Target, the tRNA threonylcarbamoyladenosine biosynthesis protein TsaE: MKKSTEKLNIKSQKLNGKAKTKKFFTVSPLETENVAKVLARAVLETQLAKSARVIALVGELGSGKTTFTQGFAKGLGVREKILSPTFILMRRYELKTKNYKLKTRYFYHIDCYRLDNPVKELLYLGFKKILADPGNIVAVEWADRIKRILPKDVLWVHFKNMAENQRSITIE

Starting binder, an 81-residue minibinder: MKVKEYEASKDDKLFRAKITFKEDNVSQTFFFKAKSLESLIARVEKDLKKLKESADKGDKDDKEEIKIIEEMLKFLKSLKQ

This is the structural model for those sequences.
């Protein structure tokens, strides 16, 4: 079977270069997970980072954000299922990364959908310290709710429902 | 999976907790906020019930998450003296 029509090409330099918008079309959850796995491997291959590498997921309910997050976490080596129970503000996974120049210790998953005041709550958890640490990778679902506290070099991942069973994923 | 680290504080009259579960090479940390330990337990119970209802379709990964949440709930209840 041929690979997707467009490959995500994110190396550390291009990730920080604010250079190219990449757009992908997927017709299944597995394809959405595969796009996310490719992004995760590119993020792990980042050679220089002065702060956490952040992906910010935006799109309507049911547009594939959580499916993407699951694929992204799998690409980082997280075996646990990614769920967002209402009692959790933030979930941290310890990563076992090796053979990469930039050691990455933790993956953080935040879903802002159900948080009353996500900015206030994340600041209480020391989110600025989390963002300042280049050993961290952060995925934020519904990230537009906290845009004002996100760094400027965040990767924005936009999800749209297209035709029946088709999703578009735009990474900028 | 077993609780290996636990921190709690009361700031702004809110119960905040950080619980780390570890088993061999797998480690997760959960961050919580609630009005009280009792209200946290109640929310965990409510979400666990909903997760169990959706897992009736036999999703194996849901069953693993249910086990983690059940261990968390057991630990939280043990903090009530």
């Amino acid at each position: 079977m041929k690979k997707s029509t467009e490959k995500l090409n994110i190396k550390s330099q291009k990730l920080n270069g604010k250079a190219k918008t990449k757009k992908f079309f997927t017709v299944s959850p597995l394809e959405t997970e595969n796009v996310a796995k490719v992004l995760a491997r590119a993020v792990l291959e980042t050679q220089l980072a002065k702060s956490a590498r952040v992906i910010a997921l935006v799109g309507e309910l049911g547009s594939g954000k959580t499916t993407f997050t699951q694929g992204f976490a799998k690409g980082l080596g997280v075996r646990e299922k990614i769920l967002s129970p209402t009692f959790i503000l933030m979930r941290r996974y310890e990563l076992k990364t090796k053979n990469y120049k930039l050691k990455t210790r933790y993956f953080y998953h935040i879903d802002c959908y159900r948080l009353d005041n996500p900015v206030k709550e994340l600041l209480y958890l020391g989110f600025k310290k989390i963002l300042a640490d280049p050993g961290n990778i952060v995925a934020v679902e519904w990230a537009d709710r906290i845009k004002r506290i996100l760094p400027k070099d965040v990767l924005w991942v936009h999800f749209k429902n297209m035709a029946e069973n088709q999703r578009s994923i735009t990474i900028e | 999976m077993k609780v290996k680290e636990y921190e709690a504080s009361k700031d702004d009259k809110l119960f905040r907790a950080k619980i780390t579960f570890k088993e061999d090479n797998v480690s997760q940390t959960f961050f919580f906020k609630a009005k009280s330990l009792e209200s946290l337990i109640a929310r965990v119970e409510k979400d666990l019930k909903k997760l169990k209802e959706s897992a009736d379709k036999g999703d194996k990964d849901d069953k693993e998450e249910i086990k983690i949440i059940e261990e968390m709930l057991k630990f939280l209840k043990s903090l009530k003296q």

The site centered on a target strand running from Leu89 to Glu94, which paired backbone to backbone with the binder's third strand. The binder's helices met the target's Glu80–Ile88 loop, while its sheet reached the target helix bearing Glu121, Tyr124 and Leu125. All structures and binding effects described here were computed, not measured.

## Design 1

The binder edits were Phe30→Trp + Phe31→Glu + Ile69→Phe. On the target, Phe30 had contacted Ile88 and Arg91, Phe31 Met90 and Leu125, and Ile69 Phe87. Predicted binding was greatly reduced, and no reliable pose emerged. Placing a charge in Phe31's hydrophobic niche may have contributed.

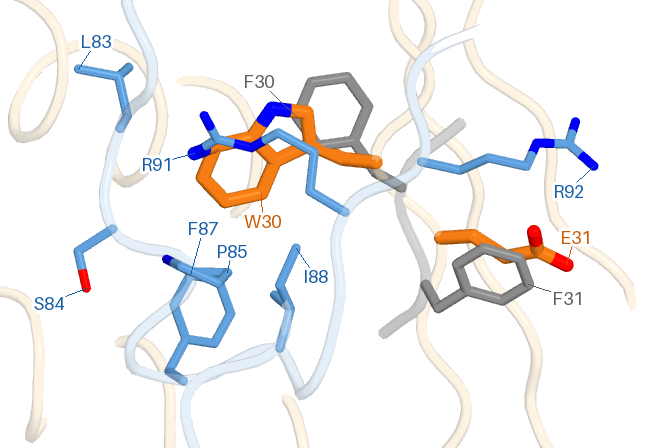
Phe31→Glu and Phe30→Trp near target Phe87, Ile88 and Arg91, with old side chains gray, new ones orange and target residues blue. In every panel, a dashed line is a polar contact in that particular model; the text goes by what most predictions agree on, which may be fewer bonds.

## Design 2

Lys57→Pro + Glu64→Arg replaced two residues without lasting target contacts. This was a better predicted binder and became the working design. Pro57 made no contact, and Arg64 lay near the target's like-charged Arg79, so the contacts do not explain the gain.

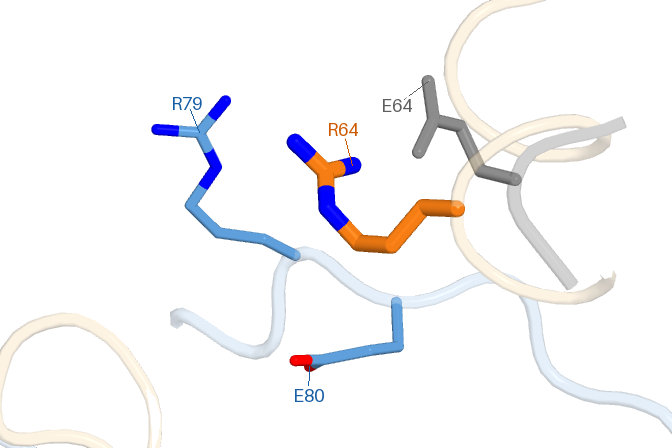
Glu64→Arg beside target Arg79 and Glu80.

## Design 3

Next came Arg16→Val + Ile68→Val + Ile69→Thr. Arg16 had formed a salt bridge with target Glu121 and rested on Tyr124; the isoleucines had grazed target Arg91 and packed against Phe87, respectively. The predicted effect was negative. Val16 kept only the Tyr124 contact and the other two lost theirs, suggesting that the smaller side chains covered too little surface.

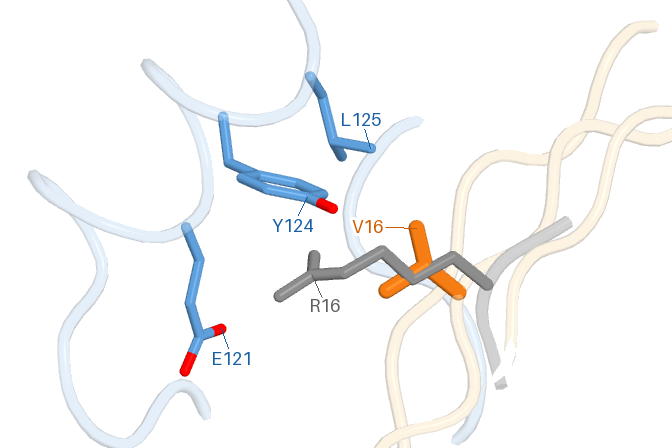
Arg16→Val near target Glu121, Tyr124 and Leu125.

## Design 4

Before Gln28→Ser + Asp47→Phe + Asp61→Gln, binder Gln28 had hydrogen-bonded to target Arg91, Asp47 had lain along target Pro85–Phe87 and bonded to Thr86, and Asp61 had brushed target Lys81. The calculation strongly disfavored the edits. Without a dependable pose, lost hydrogen bonds and crowding by the new ring remained only possibilities.

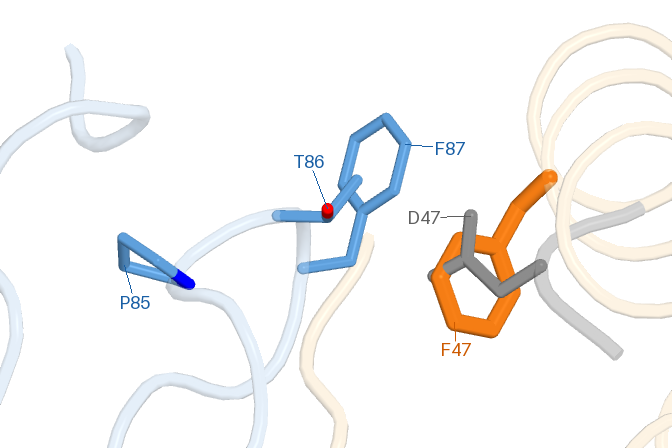
Asp47→Phe by target Pro85, Thr86 and Phe87.

## Design 5

Asp11→Asn + Phe30→Tyr + Phe31→Ile altered a light contact with target Tyr124 and both phenylalanines facing the target's strand. The result was a much poorer predicted binder. Tyr30 now met target Phe87, while Ile31 met Glu121 and Leu125. Backbone bonds to target Leu89, Met90 and Glu94 disappeared, suggesting that the strand pairing had come apart.

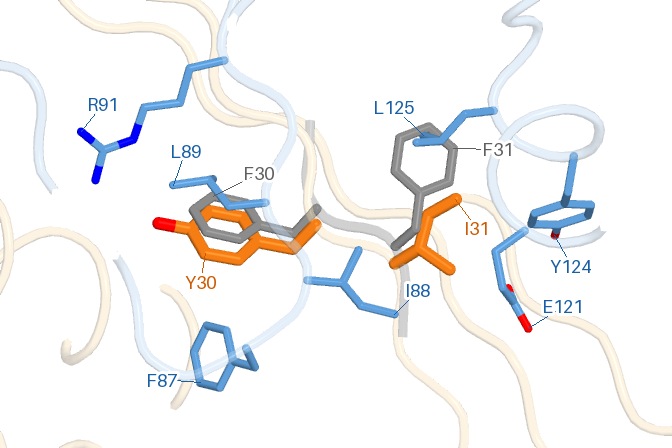
Phe31→Ile and Phe30→Tyr near target Phe87, Glu121 and Leu125, with the old binder laid onto the new pose.

## Design 6

In Asp11→Lys + Arg16→Tyr + Lys77→Arg, Asp11 had only skimmed target Tyr124, Arg16 had engaged target Glu121 and Tyr124, and Lys77 had made no steady contact. Predicted binding improved, making this the working design. Lys11 packed against target Tyr124, and Tyr16 against Leu89, Tyr124 and Leu125. Fuller coverage of this hydrophobic patch plausibly outweighed the lost salt bridge.

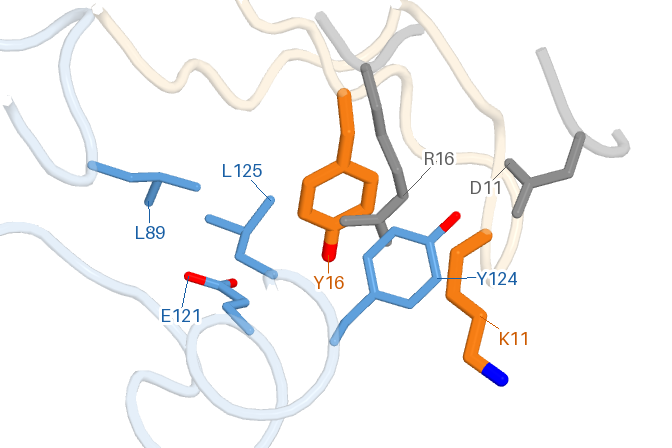
Arg16→Tyr and Asp11→Lys with target Leu89, Glu121, Tyr124 and Leu125.

## Design 7

Phe30→Ser + Phe31→Gln + Phe32→Pro replaced three consecutive rings that had covered target Phe87, Ile88, Met90, Arg91 and Leu125. This was predicted to be severely damaging, and the pose became uncertain. The edits removed much hydrophobic surface, and proline, lacking a backbone NH, probably disturbed the strand.

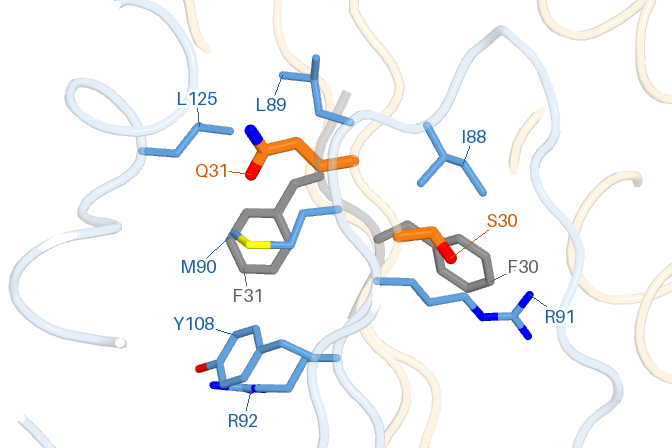
Phe31→Gln and Phe30→Ser laid onto the earlier pose, near target Ile88, Met90 and Leu125.

## Design 8

Arg64→Lys + Glu65→Asp + Ile69→Val shortened three helix side chains. In the working design, Arg64 had formed a salt bridge with target Glu80, Glu65 another with Arg91, and Ile69 had contacted Phe87. Predicted binding was reduced. Both bridges vanished and Val69 scarcely reached Phe87, so length seemed to matter even with charge preserved.

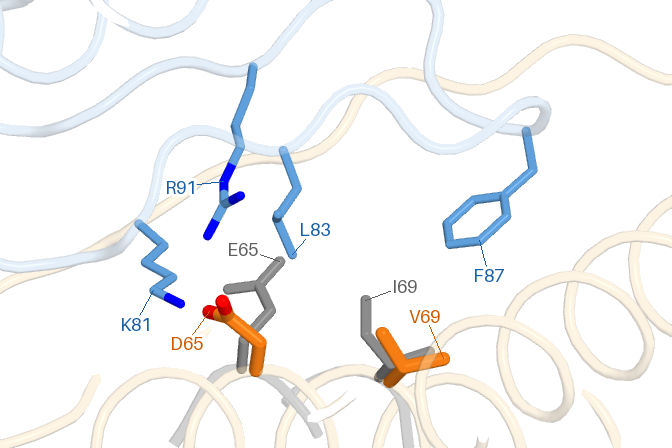
Glu65→Asp and Ile69→Val near target Lys81, Leu83, Phe87 and Arg91.

## Design 9

The edits were Lys11→Ile + Phe32→His + Arg43→Ile. On the target, Lys11 had touched Tyr124, Phe32 Phe87 and Ile88, and Arg43 Thr86 and Phe87. The predicted effect was strongly negative. The pose shifted, Ile43 lost contact, and His32 traded its packing for a hydrogen bond to the backbone of target Phe87, a residue probably better served by nonpolar cover.

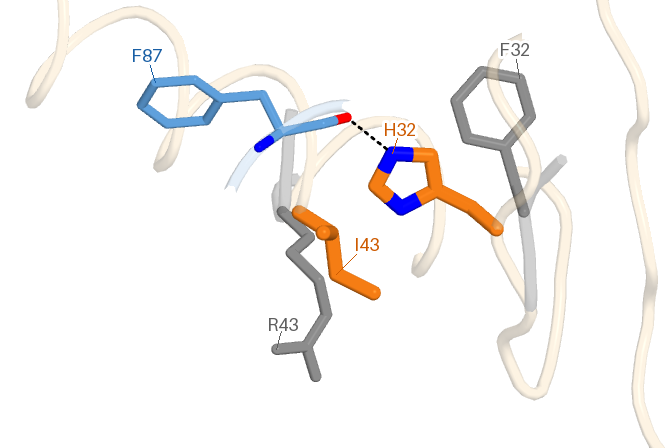
Phe32→His and Arg43→Ile near target Phe87, with the old binder laid onto the new pose.

## Design 10

Lys11→Arg + Asn25→Asp + Thr29→Leu changed residues that had met target Tyr124, Lys96 and Arg92, respectively. The calculation disfavored the combination. Arg11 stayed on Tyr124 and Asp25 gained a salt bridge with Lys96, but Leu29 kept only its packing and backbone pairing with Arg92. Losing the threonine hydroxyl's hydrogen bond may have been the cost.

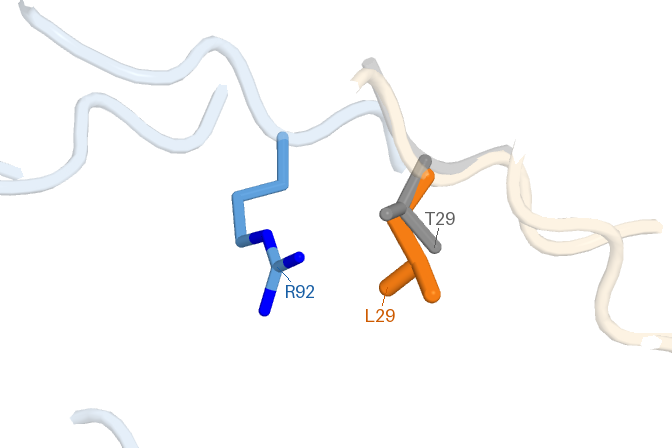
Thr29→Leu against target Arg92.

## Design 11

With Phe30→Asp + Asp62→Trp, the binder gave up a ring on target Ile88 and Arg91 and a salt bridge to target Lys81. It was a poorer predicted binder. Asp30 formed a bridge with Arg91, while Trp62 merely rested on Lys81. The new charge pair apparently could not repay the combined losses.

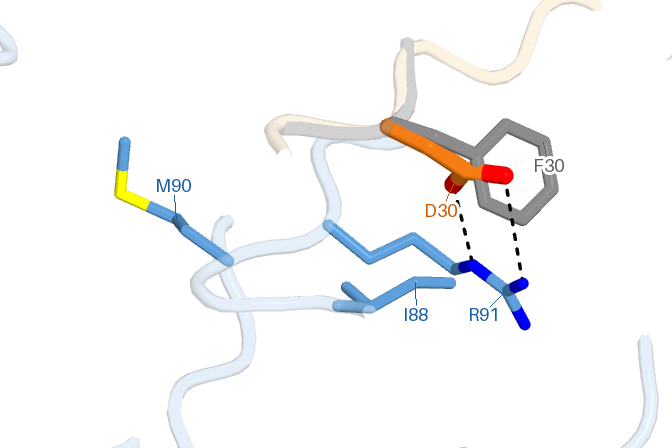
Phe30→Asp among target Ile88, Met90 and Arg91.

## Design 12

Phe31→Trp + Lys33→Gln + Asp47→Leu followed. On the target, Phe31 had covered Met90 and Leu125, Lys33 had bridged to Asp116 and Glu121, and Asp47 had bonded to Thr86. Predicted binding was essentially unchanged, and the working design stayed. Trp31 preserved the strand pairing and spread to target Tyr108, Gln33 hydrogen-bonded to Glu121, and Leu47 met Phe87 and Ile88. Added packing may have offset the lost polar contacts.

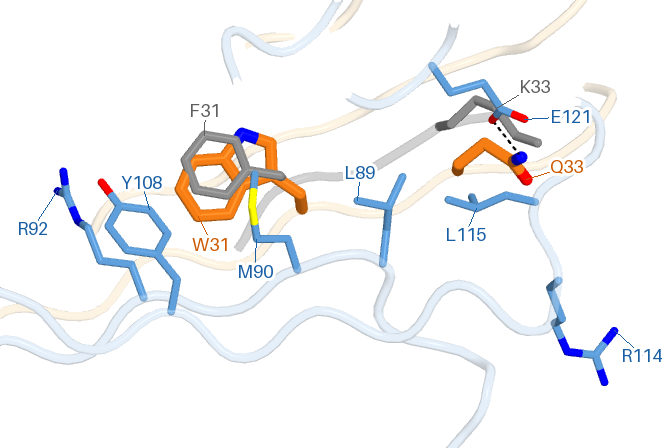
Phe31→Trp and Lys33→Gln near target Met90, Tyr108 and Glu121.

## Design 13

Ser27→Val + Arg43→Asn + Asp62→Glu involved residues that had hydrogen-bonded to target Glu94, leaned on Thr86 and Phe87, and paired with Lys81, respectively. The edits were predicted to be tolerated, without a gain, and were not kept. Asn43 made only faint contact, but Val27 retained the backbone pairing and Glu62 the salt bridge, which perhaps sufficed.

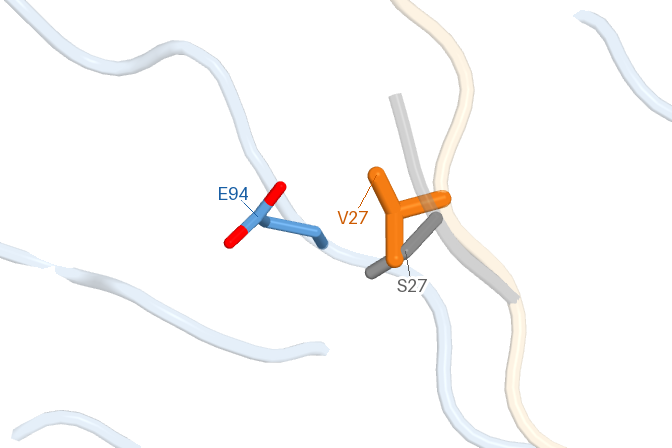
Ser27→Val beside target Glu94.

## Design 14

Val44→Thr + Asp62→Arg changed a contact with target Phe87 and the salt bridge to target Lys81. The predicted effect was negative. Thr44 hardly reached Phe87, and Arg62 put a positive charge beside Lys81. Together with the tryptophan and glutamate variants, this suggested that position 62 preferred an acid.

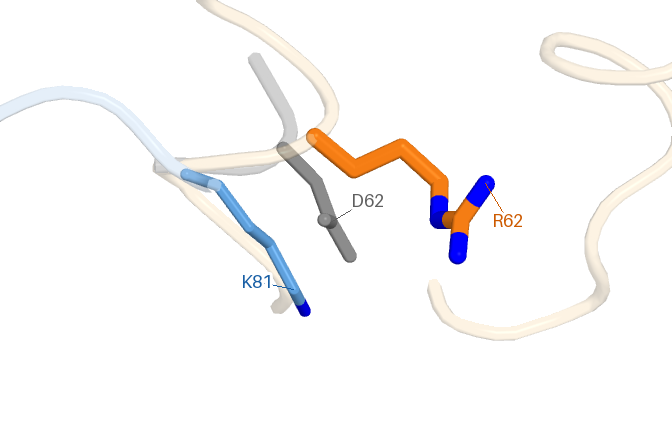
Asp62→Arg beside target Lys81.

## Design 15

In Lys22→Leu + Ser27→Thr + Phe32→Leu, Lys22 had lacked a steady contact, Ser27 had bonded to target Glu94, and Phe32 had covered target Phe87 and Ile88. The calculation favored this set, which became the working design. Thr27 and Leu32 kept those contacts, while binder Lys33 gained a backbone bond to target Phe87. Leu22 remained off the interface. The longer strand pairing may have helped, though no single edit could be credited.

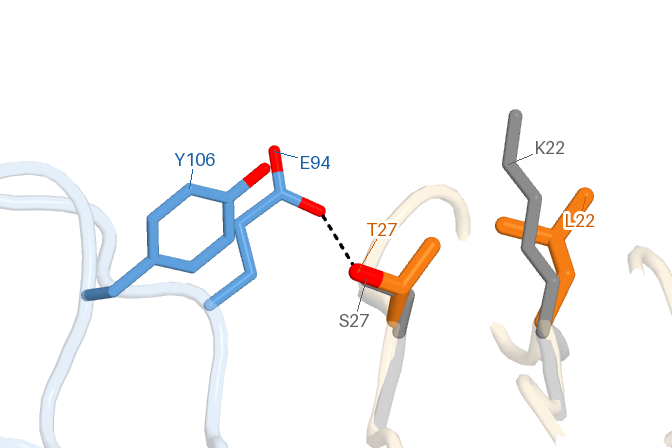
Ser27→Thr and Lys22→Leu near target Glu94 and Tyr106.

## Design 16

Lys11→Pro + Phe30→Tyr + Ile69→Val altered contacts with target Tyr124 (Lys11) and with Ile88 and Arg91 (Phe30); Ile69 no longer touched the target steadily. Predicted binding was reduced. Those contacts persisted, but binder Gln28 lost its hydrogen bond to target Arg91. The added hydroxyl may have disturbed that area, or proline may have strained the binder's first strand.

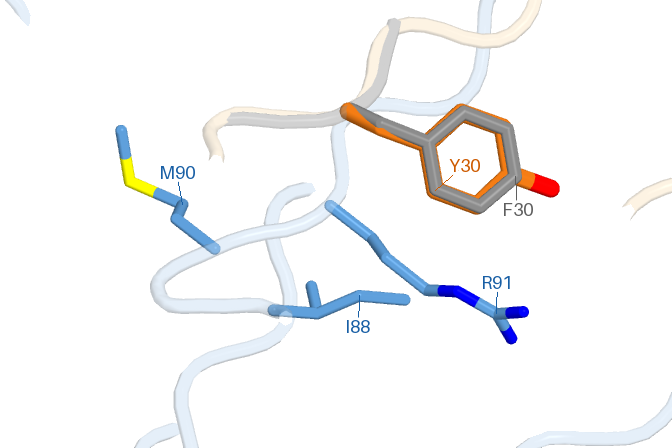
Phe30→Tyr among target Ile88, Met90 and Arg91.

## What the predictions favor

Design 15 was the best overall, a far better predicted binder than the start, with a confidently modelled interface. It carried the edits of designs 2, 6 and 15.

Final binder: MKVKEYEASKKDKLFYAKITFLEDNVTQTFFLKAKSLESLIARVEKDLKKLKESADPGDKDDKREIKIIEEMLKFLRSLKQ

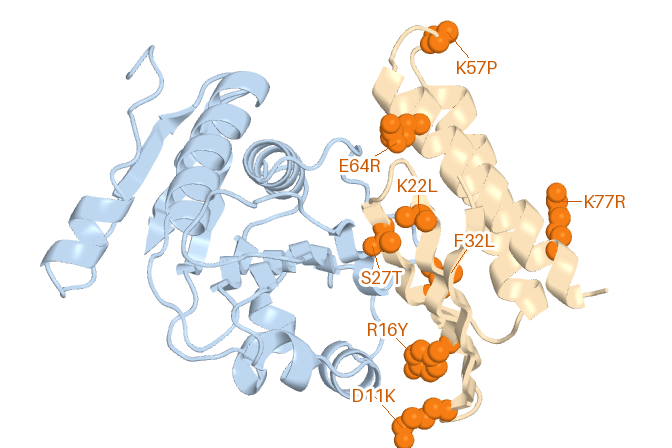
The final complex, with the target pale blue, the binder pale orange and side chains that differ from the start as orange spheres.

The predictions favored an unbroken binder strand at positions 27–33, paired with target Phe87–Glu94. Its preferred side chains were phenylalanine at 30, a large aromatic at 31, and leucine or phenylalanine at 32, with Gln28 and Thr29 hydrogen-bonding to target Arg91 and Arg92.

Around that strand, the calculation favored binder Tyr16 and Lys11 over target Tyr124, nonpolar cover for target Phe87, an acid at 62 facing target Lys81, and a glutamate at 65 long enough to reach target Arg91.

Changes to avoid, on these predictions, were replacing Phe30, removing the ring at 31, putting histidine or proline at 32, reversing the charge at 62, and shortening the side chains at 64, 65 and 69. Because every design combined edits, each of these preferences remained an inference.